Mutational analysis of a nanobody designed against triosephosphate isomerase

Target, triosephosphate isomerase from the Patescibacteria group: MHDGHIIIGNWKMNLDAFASRALADELRKKLAGIRLAPNLEVVVCPSYDALASVGEALSGSALQLGAQDVFWQEKGAYTGEISASMLAALGVRLVIVGHSERRTHLHETDELVNMKVKAALSQGMTPVLCVGETYDERRIGHTELILMRQVVEGLKGITLGPDNKLVIAYEPVWVIGTGQAIDPAQAERAIQVIRQSLIDLYPPATIATQIRVIYGGSVDPGNIANYTTIPGIRGVLVGAASIHAENFIKLLASFT

Starting nanobody, numbered sequentially along the chain: EVQLLESGGGEVQPGGSLRLSCAASGFTVSDYWMSWYRQAPGKQREWVSTISRGGNTLYAESVKGRFTISRDNAKNTLYLQMSSLRAEDTAVYYCAKLDPRGSSLLESSFSWGQGTLVTVKP

Co-folded model of the target and the binder:
Amino acid sequence: MHDGHIIIGNWKMNLDAFASRALADELRKKLAGIRLAPNLEVVVCPSYDALASVGEALSGSALQLGAQDVFWQEKGAYTGEISASMLAALGVRLVIVGHSERRTHLHETDELVNMKVKAALSQGMTPVLCVGETYDERRIGHTELILMRQVVEGLKGITLGPDNKLVIAYEPVWVIGTGQAIDPAQAERAIQVIRQSLIDLYPPATIATQIRVIYGGSVDPGNIANYTTIPGIRGVLVGAASIHAENFIKLLASFT
Amino acid sequence: EVQLLESGGGEVQPGGSLRLSCAASGFTVSDYWMSWYRQAPGKQREWVSTISRGGNTLYAESVKGRFTISRDNAKNTLYLQMSSLRAEDTAVYYCAKLDPRGSSLLESSFSWGQGTLVTVKP
């Protein structure tokens, strides 16, 4: 049922709208010639400026459209922001919330992240709540503490209705952007903390059917199995490898 | 003014028990994430246990099953019940109030007590 895996390509700020459309077209064409696992979900997340065009390119394909952020208010005097209903109108099915780059560069707090999660759920979109310790937090032994806080505060007061879905992405921020992959045992420890925090918040049935935990560190076709075989992992959030069609297709094919 | 006052430290034999208290003033304990830390001589301060605003608890691996964090909201006091104490538990124990709005959990953003010494005899 919801035992399937999810692969999310986060394109970040790497492609203009034309390059984004071209990548979407190429992915659709290459996927037409490939048999993927029947329950594999595949989402790509272009920047705001490309959402409409990429959505058109993906129409009728197995690829789903996601967004890299959302604002928590429905409308109003919030210059530069995009609401959940605006994203839903573009066919967005999934939205990344609390990504480490936003926590670092745009100072997103757990309170802001919580409001964004609520906004995404209110429109029937799947939020991808990103959690992870920084290098400095890991160095002082705060990995478990920061993961618990980000899950608990990010989900405070959130009840999942029967049709709601939620993804939690573990980002080992201390290696993000370095090209390094963490030891699978370290990833497994982090996943256990995240899952325990979910158990403290939600009934087992809700977790089993509506919540997926995924790995958001560096992956390639050669190492992805090291992480997707960790108990409790149901997919990956892919950065750099997702903006090259050949690499992303190899990741999707190897996941099976 | 935020103040944290630890008490309950002392000497104990291996296998013994102690209960530490942290009396808080200037804020409501249940509105914040509250933690215990410890610092052995010559070592870096290390995290021991945390209780969330909602009462969820988390423990360092070295103390799981032996230590229990709790609070009494009527007394505005945080507790650490320590049992099965070992020589390596000898340290100054600190109570900390965590920054509720920070994007990171760095020790410079916490409010700290002055600490209470726990000595487990060899």

All structures and binding effects described here were computed by a prediction model, and none was measured.

Design 1. W33N replaced Trp33 of the nanobody's CDR1, which lay against target Met148, Arg149, Val152 and Glu153 and hydrogen-bonded to Glu153. The variant was expected to bind far more weakly than the starting design. It had no reliable pose, probably because a small amide could not cover the helical surface occupied by the indole.

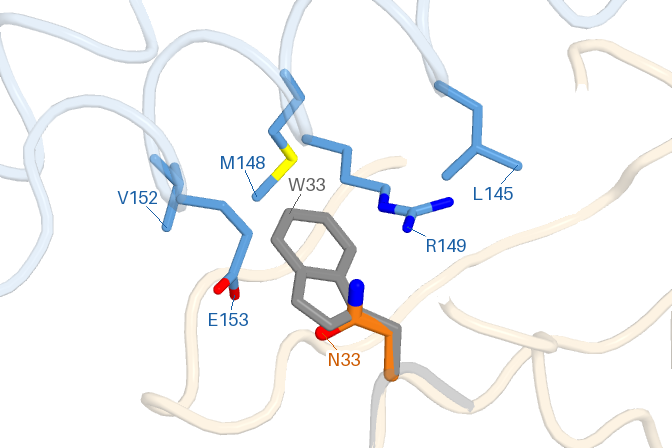
W33N overlaid on the earlier pose near target Met148, Arg149 and Glu153, with the old side chain gray, the new one orange and target residues blue. Here and below, any dashes link polar atoms that lie close in one sampled model; the text counts only contacts that most of the models share.

Design 2. R101G, G102A and L106G altered CDR3, where Arg101 grazed target Thr109 and Glu111, the Gly102 backbone hydrogen-bonded to target Arg149, and Leu106 rested on target Asp136. Together they appeared strongly detrimental to predicted binding. The nanobody could not be placed with confidence. Two new glycines may have loosened the loop, although no mutation was tested alone.

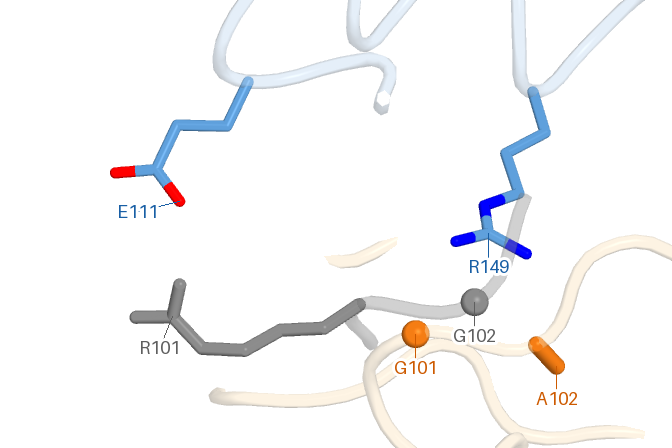
G102A and R101G overlaid on the earlier pose, with target Glu111 and Arg149.

Design 3. N56Q and S104R changed two lightly engaged residues: CDR2 Asn56, near target Met148, Val152 and Asp200, and CDR3 Ser104, near target Glu137 and Arg149. Introduced into the starting design, they produced a predicted gain in binding and were carried forward. Gln56 packed against target Met148 and Asp200. Arg104 contacted target Thr134, formed a salt bridge with Glu137 and hydrogen-bonded to the Gly132 backbone. Fuller contact at either position may have outweighed the packing lost by nanobody Leu98 and Leu106.

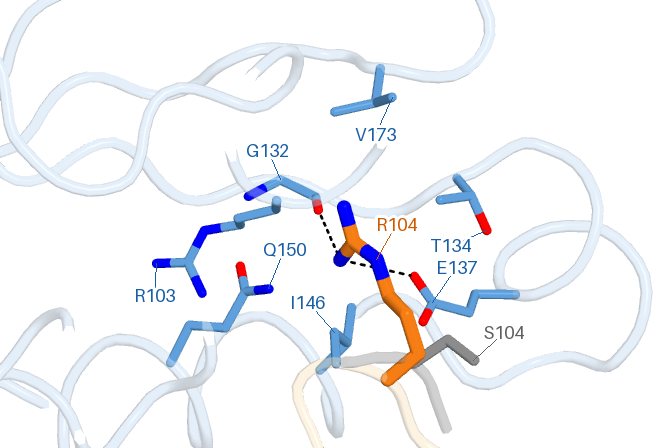
S104R with target Gly132, Thr134 and Glu137.

Design 4. R101S, S103T and R104Y replaced Arg101, now paired with target Glu111; Ser103, which touched target Thr109; and Arg104, paired with target Glu137. In silico, affinity was essentially unchanged from the best design so far, and the mutations were not kept. Both salt bridges disappeared, but Thr103 met target Arg103 and made a backbone hydrogen bond to Arg149. Tyr104 lay against target Thr134 and Glu137 and hydrogen-bonded to target Thr104. These gains plausibly offset the losses.

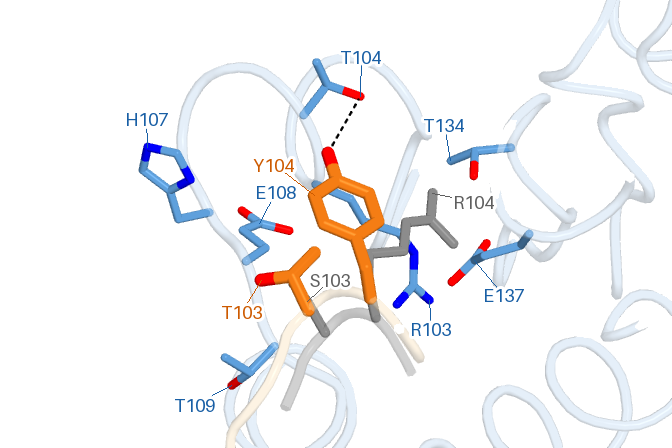
R104Y and S103T with target Arg103, Thr104, Thr134 and Glu137.

Design 5. W33Y and Q56V replaced Trp33, which spanned the target helix from Leu145 to Glu153, and Gln56, which touched target Met148 and Asp200. Relative to the best design so far, the pair was predicted to be highly detrimental to binding. No dependable complex emerged. The smaller aromatic ring, the shorter reach of valine, or both may have left the surface around target Met148 poorly covered.

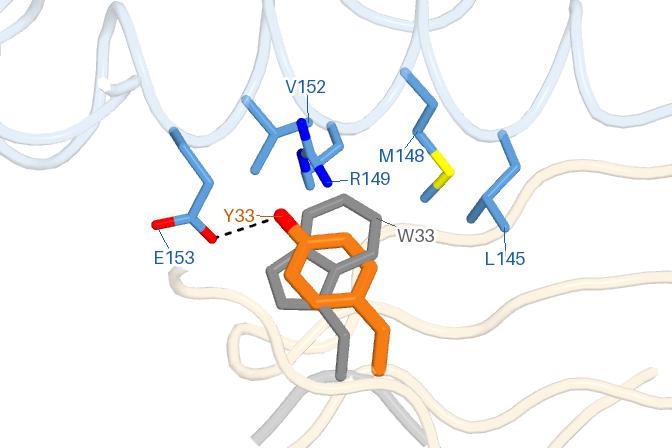
W33Y with target Leu145, Met148, Arg149, Val152 and Glu153.

Design 6. S103I replaced a CDR3 serine that contacted only target Thr109. Predicted recognition of the target improved over the best design so far, and the mutation was retained. Ile103 reached target Arg103, His107, Glu108 and Thr109, suggesting that its larger nonpolar side chain packed more fully against this polar stretch. Elsewhere, nanobody Glu61 gained a salt bridge with target Arg189, although nanobody Lys64 also approached that positive charge.

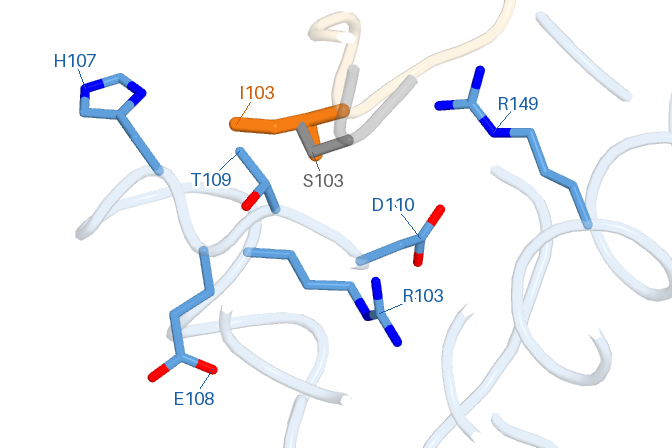
S103I with target Arg103, His107, Glu108 and Thr109.

Design 7. R53E, Q56K and L105K altered charge at three sites. Arg53 had paired with target Glu153 beside Lys156, and Gln56 had touched target Met148 and Asp200. Leu105 had nestled against target Leu145, Ile146 and Arg149, with backbone hydrogen bonds to Glu137 and His142. The variant was expected to bind much more weakly than the best design so far. Its placement was uncertain. Repulsion from target Glu153 and a charge on the hydrophobic patch were both plausible causes.

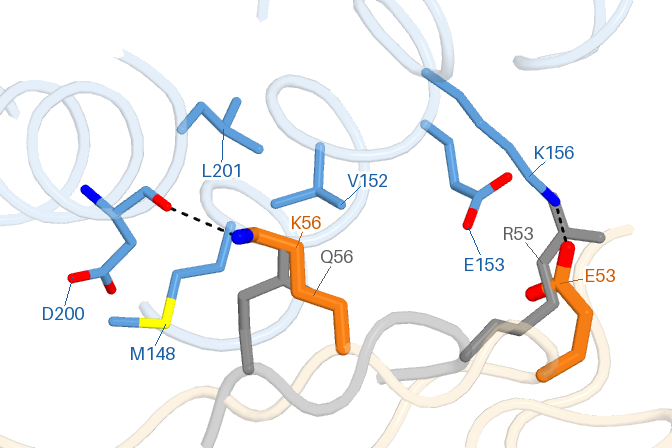
Q56K and R53E with target Met148, Glu153, Lys156 and Asp200.

Design 8. L58F, I103S and R104Y replaced CDR2 Leu58, which lay on target Glu144, Leu145 and Met148; Ile103, which met target Arg103 and His107 to Thr109; and Arg104, the partner of target Glu137. The combination appeared severely detrimental to modelled binding and gave no trustworthy pose. Ser103 and Tyr104 had each been accommodated earlier, so crowding by Phe58 was a possible cause, as were cumulative losses in CDR3.

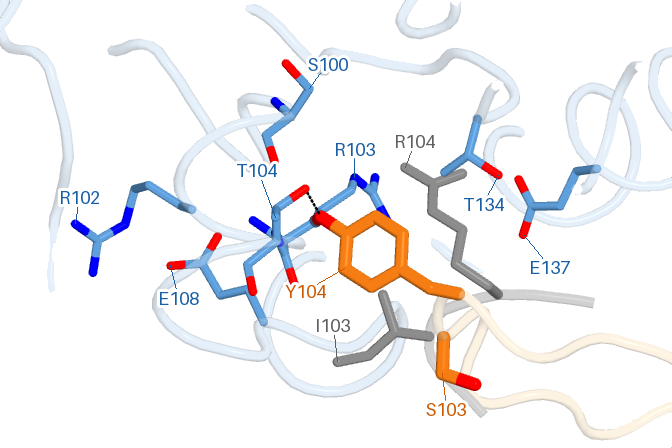
R104Y and I103S with target Arg103, Thr104, Glu108 and Glu137.

Design 9. W33Y, R53K and I103L were conservative changes to Trp33 on the target helix, Arg53 at target Glu153, and Ile103 beside target His107 to Thr109. Introduced into the best design so far, they produced a large predicted loss in binding. No binding mode was confidently defined. W33Y was shared with design 5, suggesting that tyrosine could not stand in for tryptophan, though neither design isolated it.

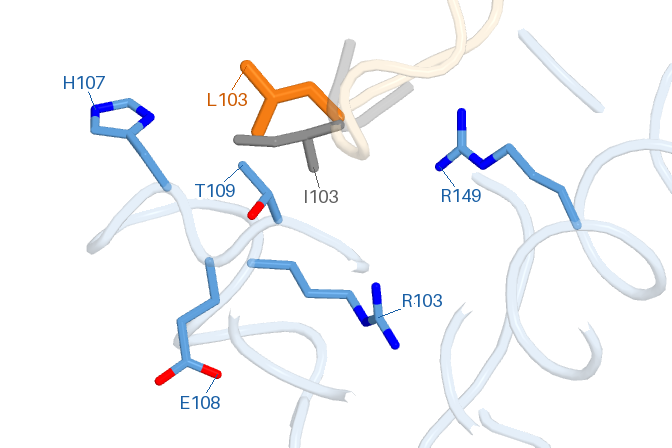
I103L with target Arg103, His107, Glu108 and Thr109.

Design 10. G102A, I103T and R104V changed consecutive CDR3 residues. Gly102 had hydrogen-bonded to target Arg149, Ile103 had covered target Arg103 and His107 to Thr109, and Arg104 had engaged target Gly132, Thr134 and Glu137. In silico, the mutations raised affinity over the best design so far, and all three were adopted. Ala102 kept the backbone hydrogen bond, while Thr103 touched only target Thr109 and Val104 only target Glu137. These reduced contacts did not explain the gain; alanine and the β-branched residues may have favored a suitable loop conformation.

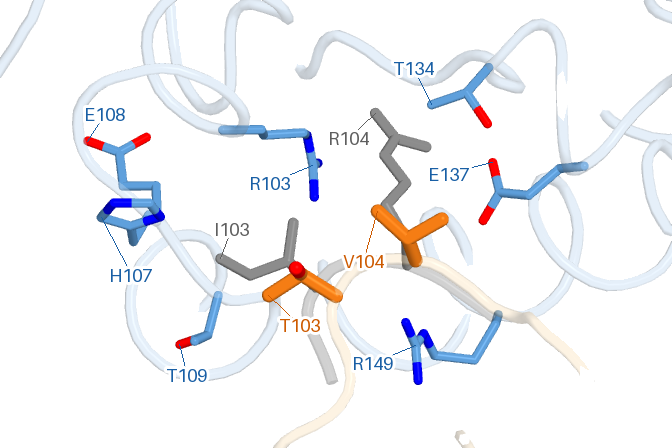
I103T and R104V with target Thr109, Thr134 and Glu137.

Design 11. Q56N, T103S and V104G shortened Gln56, which lay on target Met148 and Asp200, Thr103 on target Thr109, and Val104 on target Glu137. Relative to the best design so far, they were predicted to be very harmful to binding. The complex could not be modelled reliably. Trimming several supporting contacts while making CDR3 more flexible was a likely explanation.

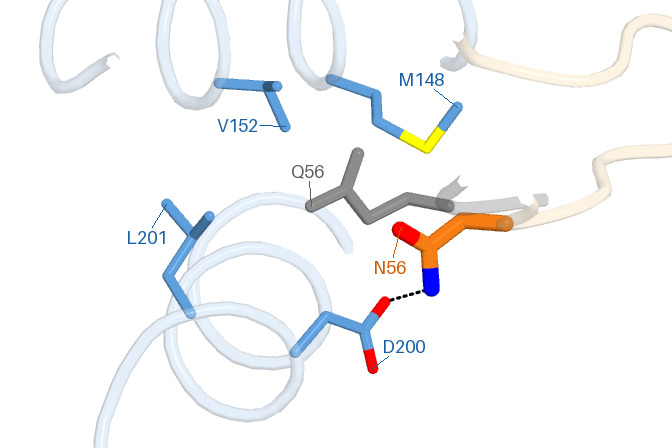
Q56N with target Met148, Val152, Asp200 and Leu201.

Design 12. Q56S, D99H and V104Y replaced Gln56 beside target Met148 and Asp200, Asp99, which by now had no stable target contact, and Val104 beside target Glu137. Predicted recognition was poorer than in the best design so far. Ser56 hydrogen-bonded to target Asp200 but no longer reached Met148, and His99 remained unengaged. Tyr104 repeated its contacts from design 4, while Thr103 lost target Thr109. The new polar contacts apparently did not compensate for the lost packing.

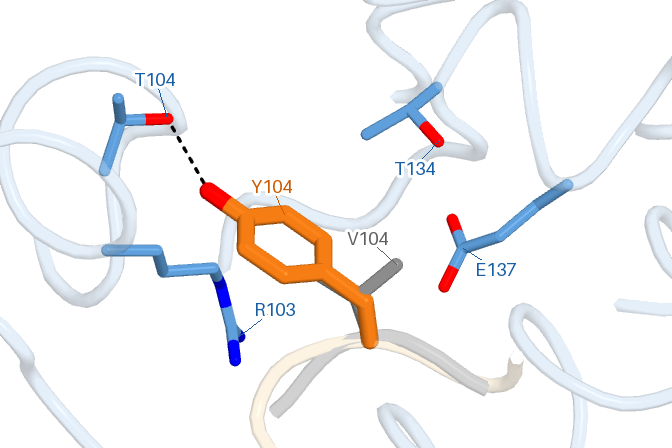
V104Y with target Arg103, Thr104, Thr134 and Glu137.

Design 13. T57F, L98T and V104S replaced CDR2 Thr57, which skimmed target Met148, and CDR3 Leu98 and Val104, which rested on target Arg149 and Glu137, respectively. The variant was expected to bind far more weakly than the best design so far. The pose shifted, and all three new side chains made only glancing contact. Despite some new packing elsewhere, Gln56 left target Met148 and Ala102 lost its hydrogen bond to target Arg149. Added bulk in CDR2 or reduced support from CDR3 may have displaced the nanobody.

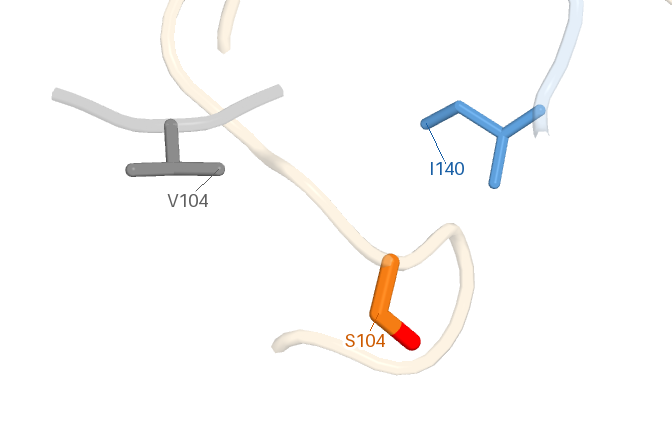
V104S near target Ile140, with the earlier nanobody overlaid on the new pose.

Design 14. L105Q and L106Y replaced Leu105, which sat on target Leu145 and Ile146 with backbone hydrogen bonds to Glu137 and His142, and Leu106, which touched target Asp136. The pair appeared strongly detrimental to predicted binding and was not kept. No convincing pose was found. As in design 7, a polar residue at position 105 probably suited the hydrophobic patch poorly, although Tyr106 may have contributed.

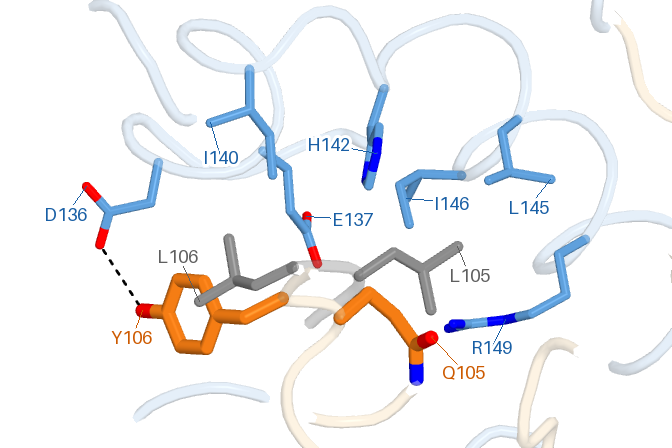
L105Q and L106Y with target Asp136, His142, Leu145 and Ile146.

Design 10 was the best overall. It differed from the start by N56Q, G102A, S103T and S104V, had a confidently modelled interface, and was predicted to bind far better.

Final sequence: EVQLLESGGGEVQPGGSLRLSCAASGFTVSDYWMSWYRQAPGKQREWVSTISRGGQTLYAESVKGRFTISRDNAKNTLYLQMSSLRAEDTAVYYCAKLDPRATVLLESSFSWGQGTLVTVKP

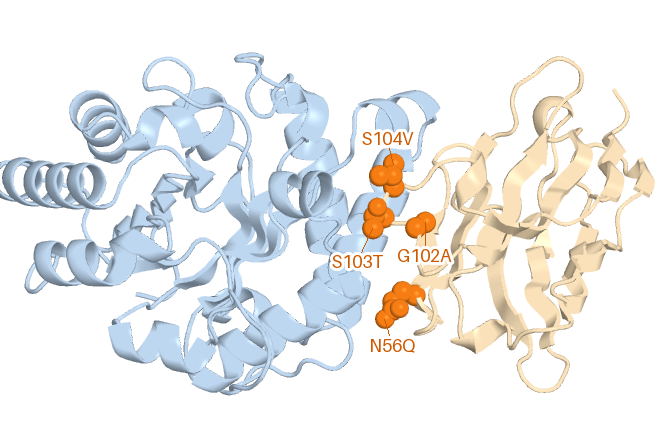
The final complex, with the target pale blue, the nanobody pale orange and side chains that differ from the start as orange spheres.

Overall, the predictions favored hydrophobic coverage of the target helix from Leu145 to Glu153 by nanobody Trp33, Leu58 and Leu105, supported by Thr50 and Leu98; of these, only Trp33 was tested alone. Polar anchors surrounded this core: Arg53 at target Glu153, framework Tyr37 at target His142, and the CDR3 backbone at target Glu137, His142 and Arg149. At the edges, the preferred designs had a glutamine at position 56, long enough to span target Met148 and Asp200, a small residue at 102, β-branched isoleucine or threonine at 103, and arginine or valine at 104 against target Glu137. The predictions disfavored replacing Trp33, as well as combinations that made position 105 polar, reversed the charge at 53, enlarged 57 or 58, or added glycines to CDR3.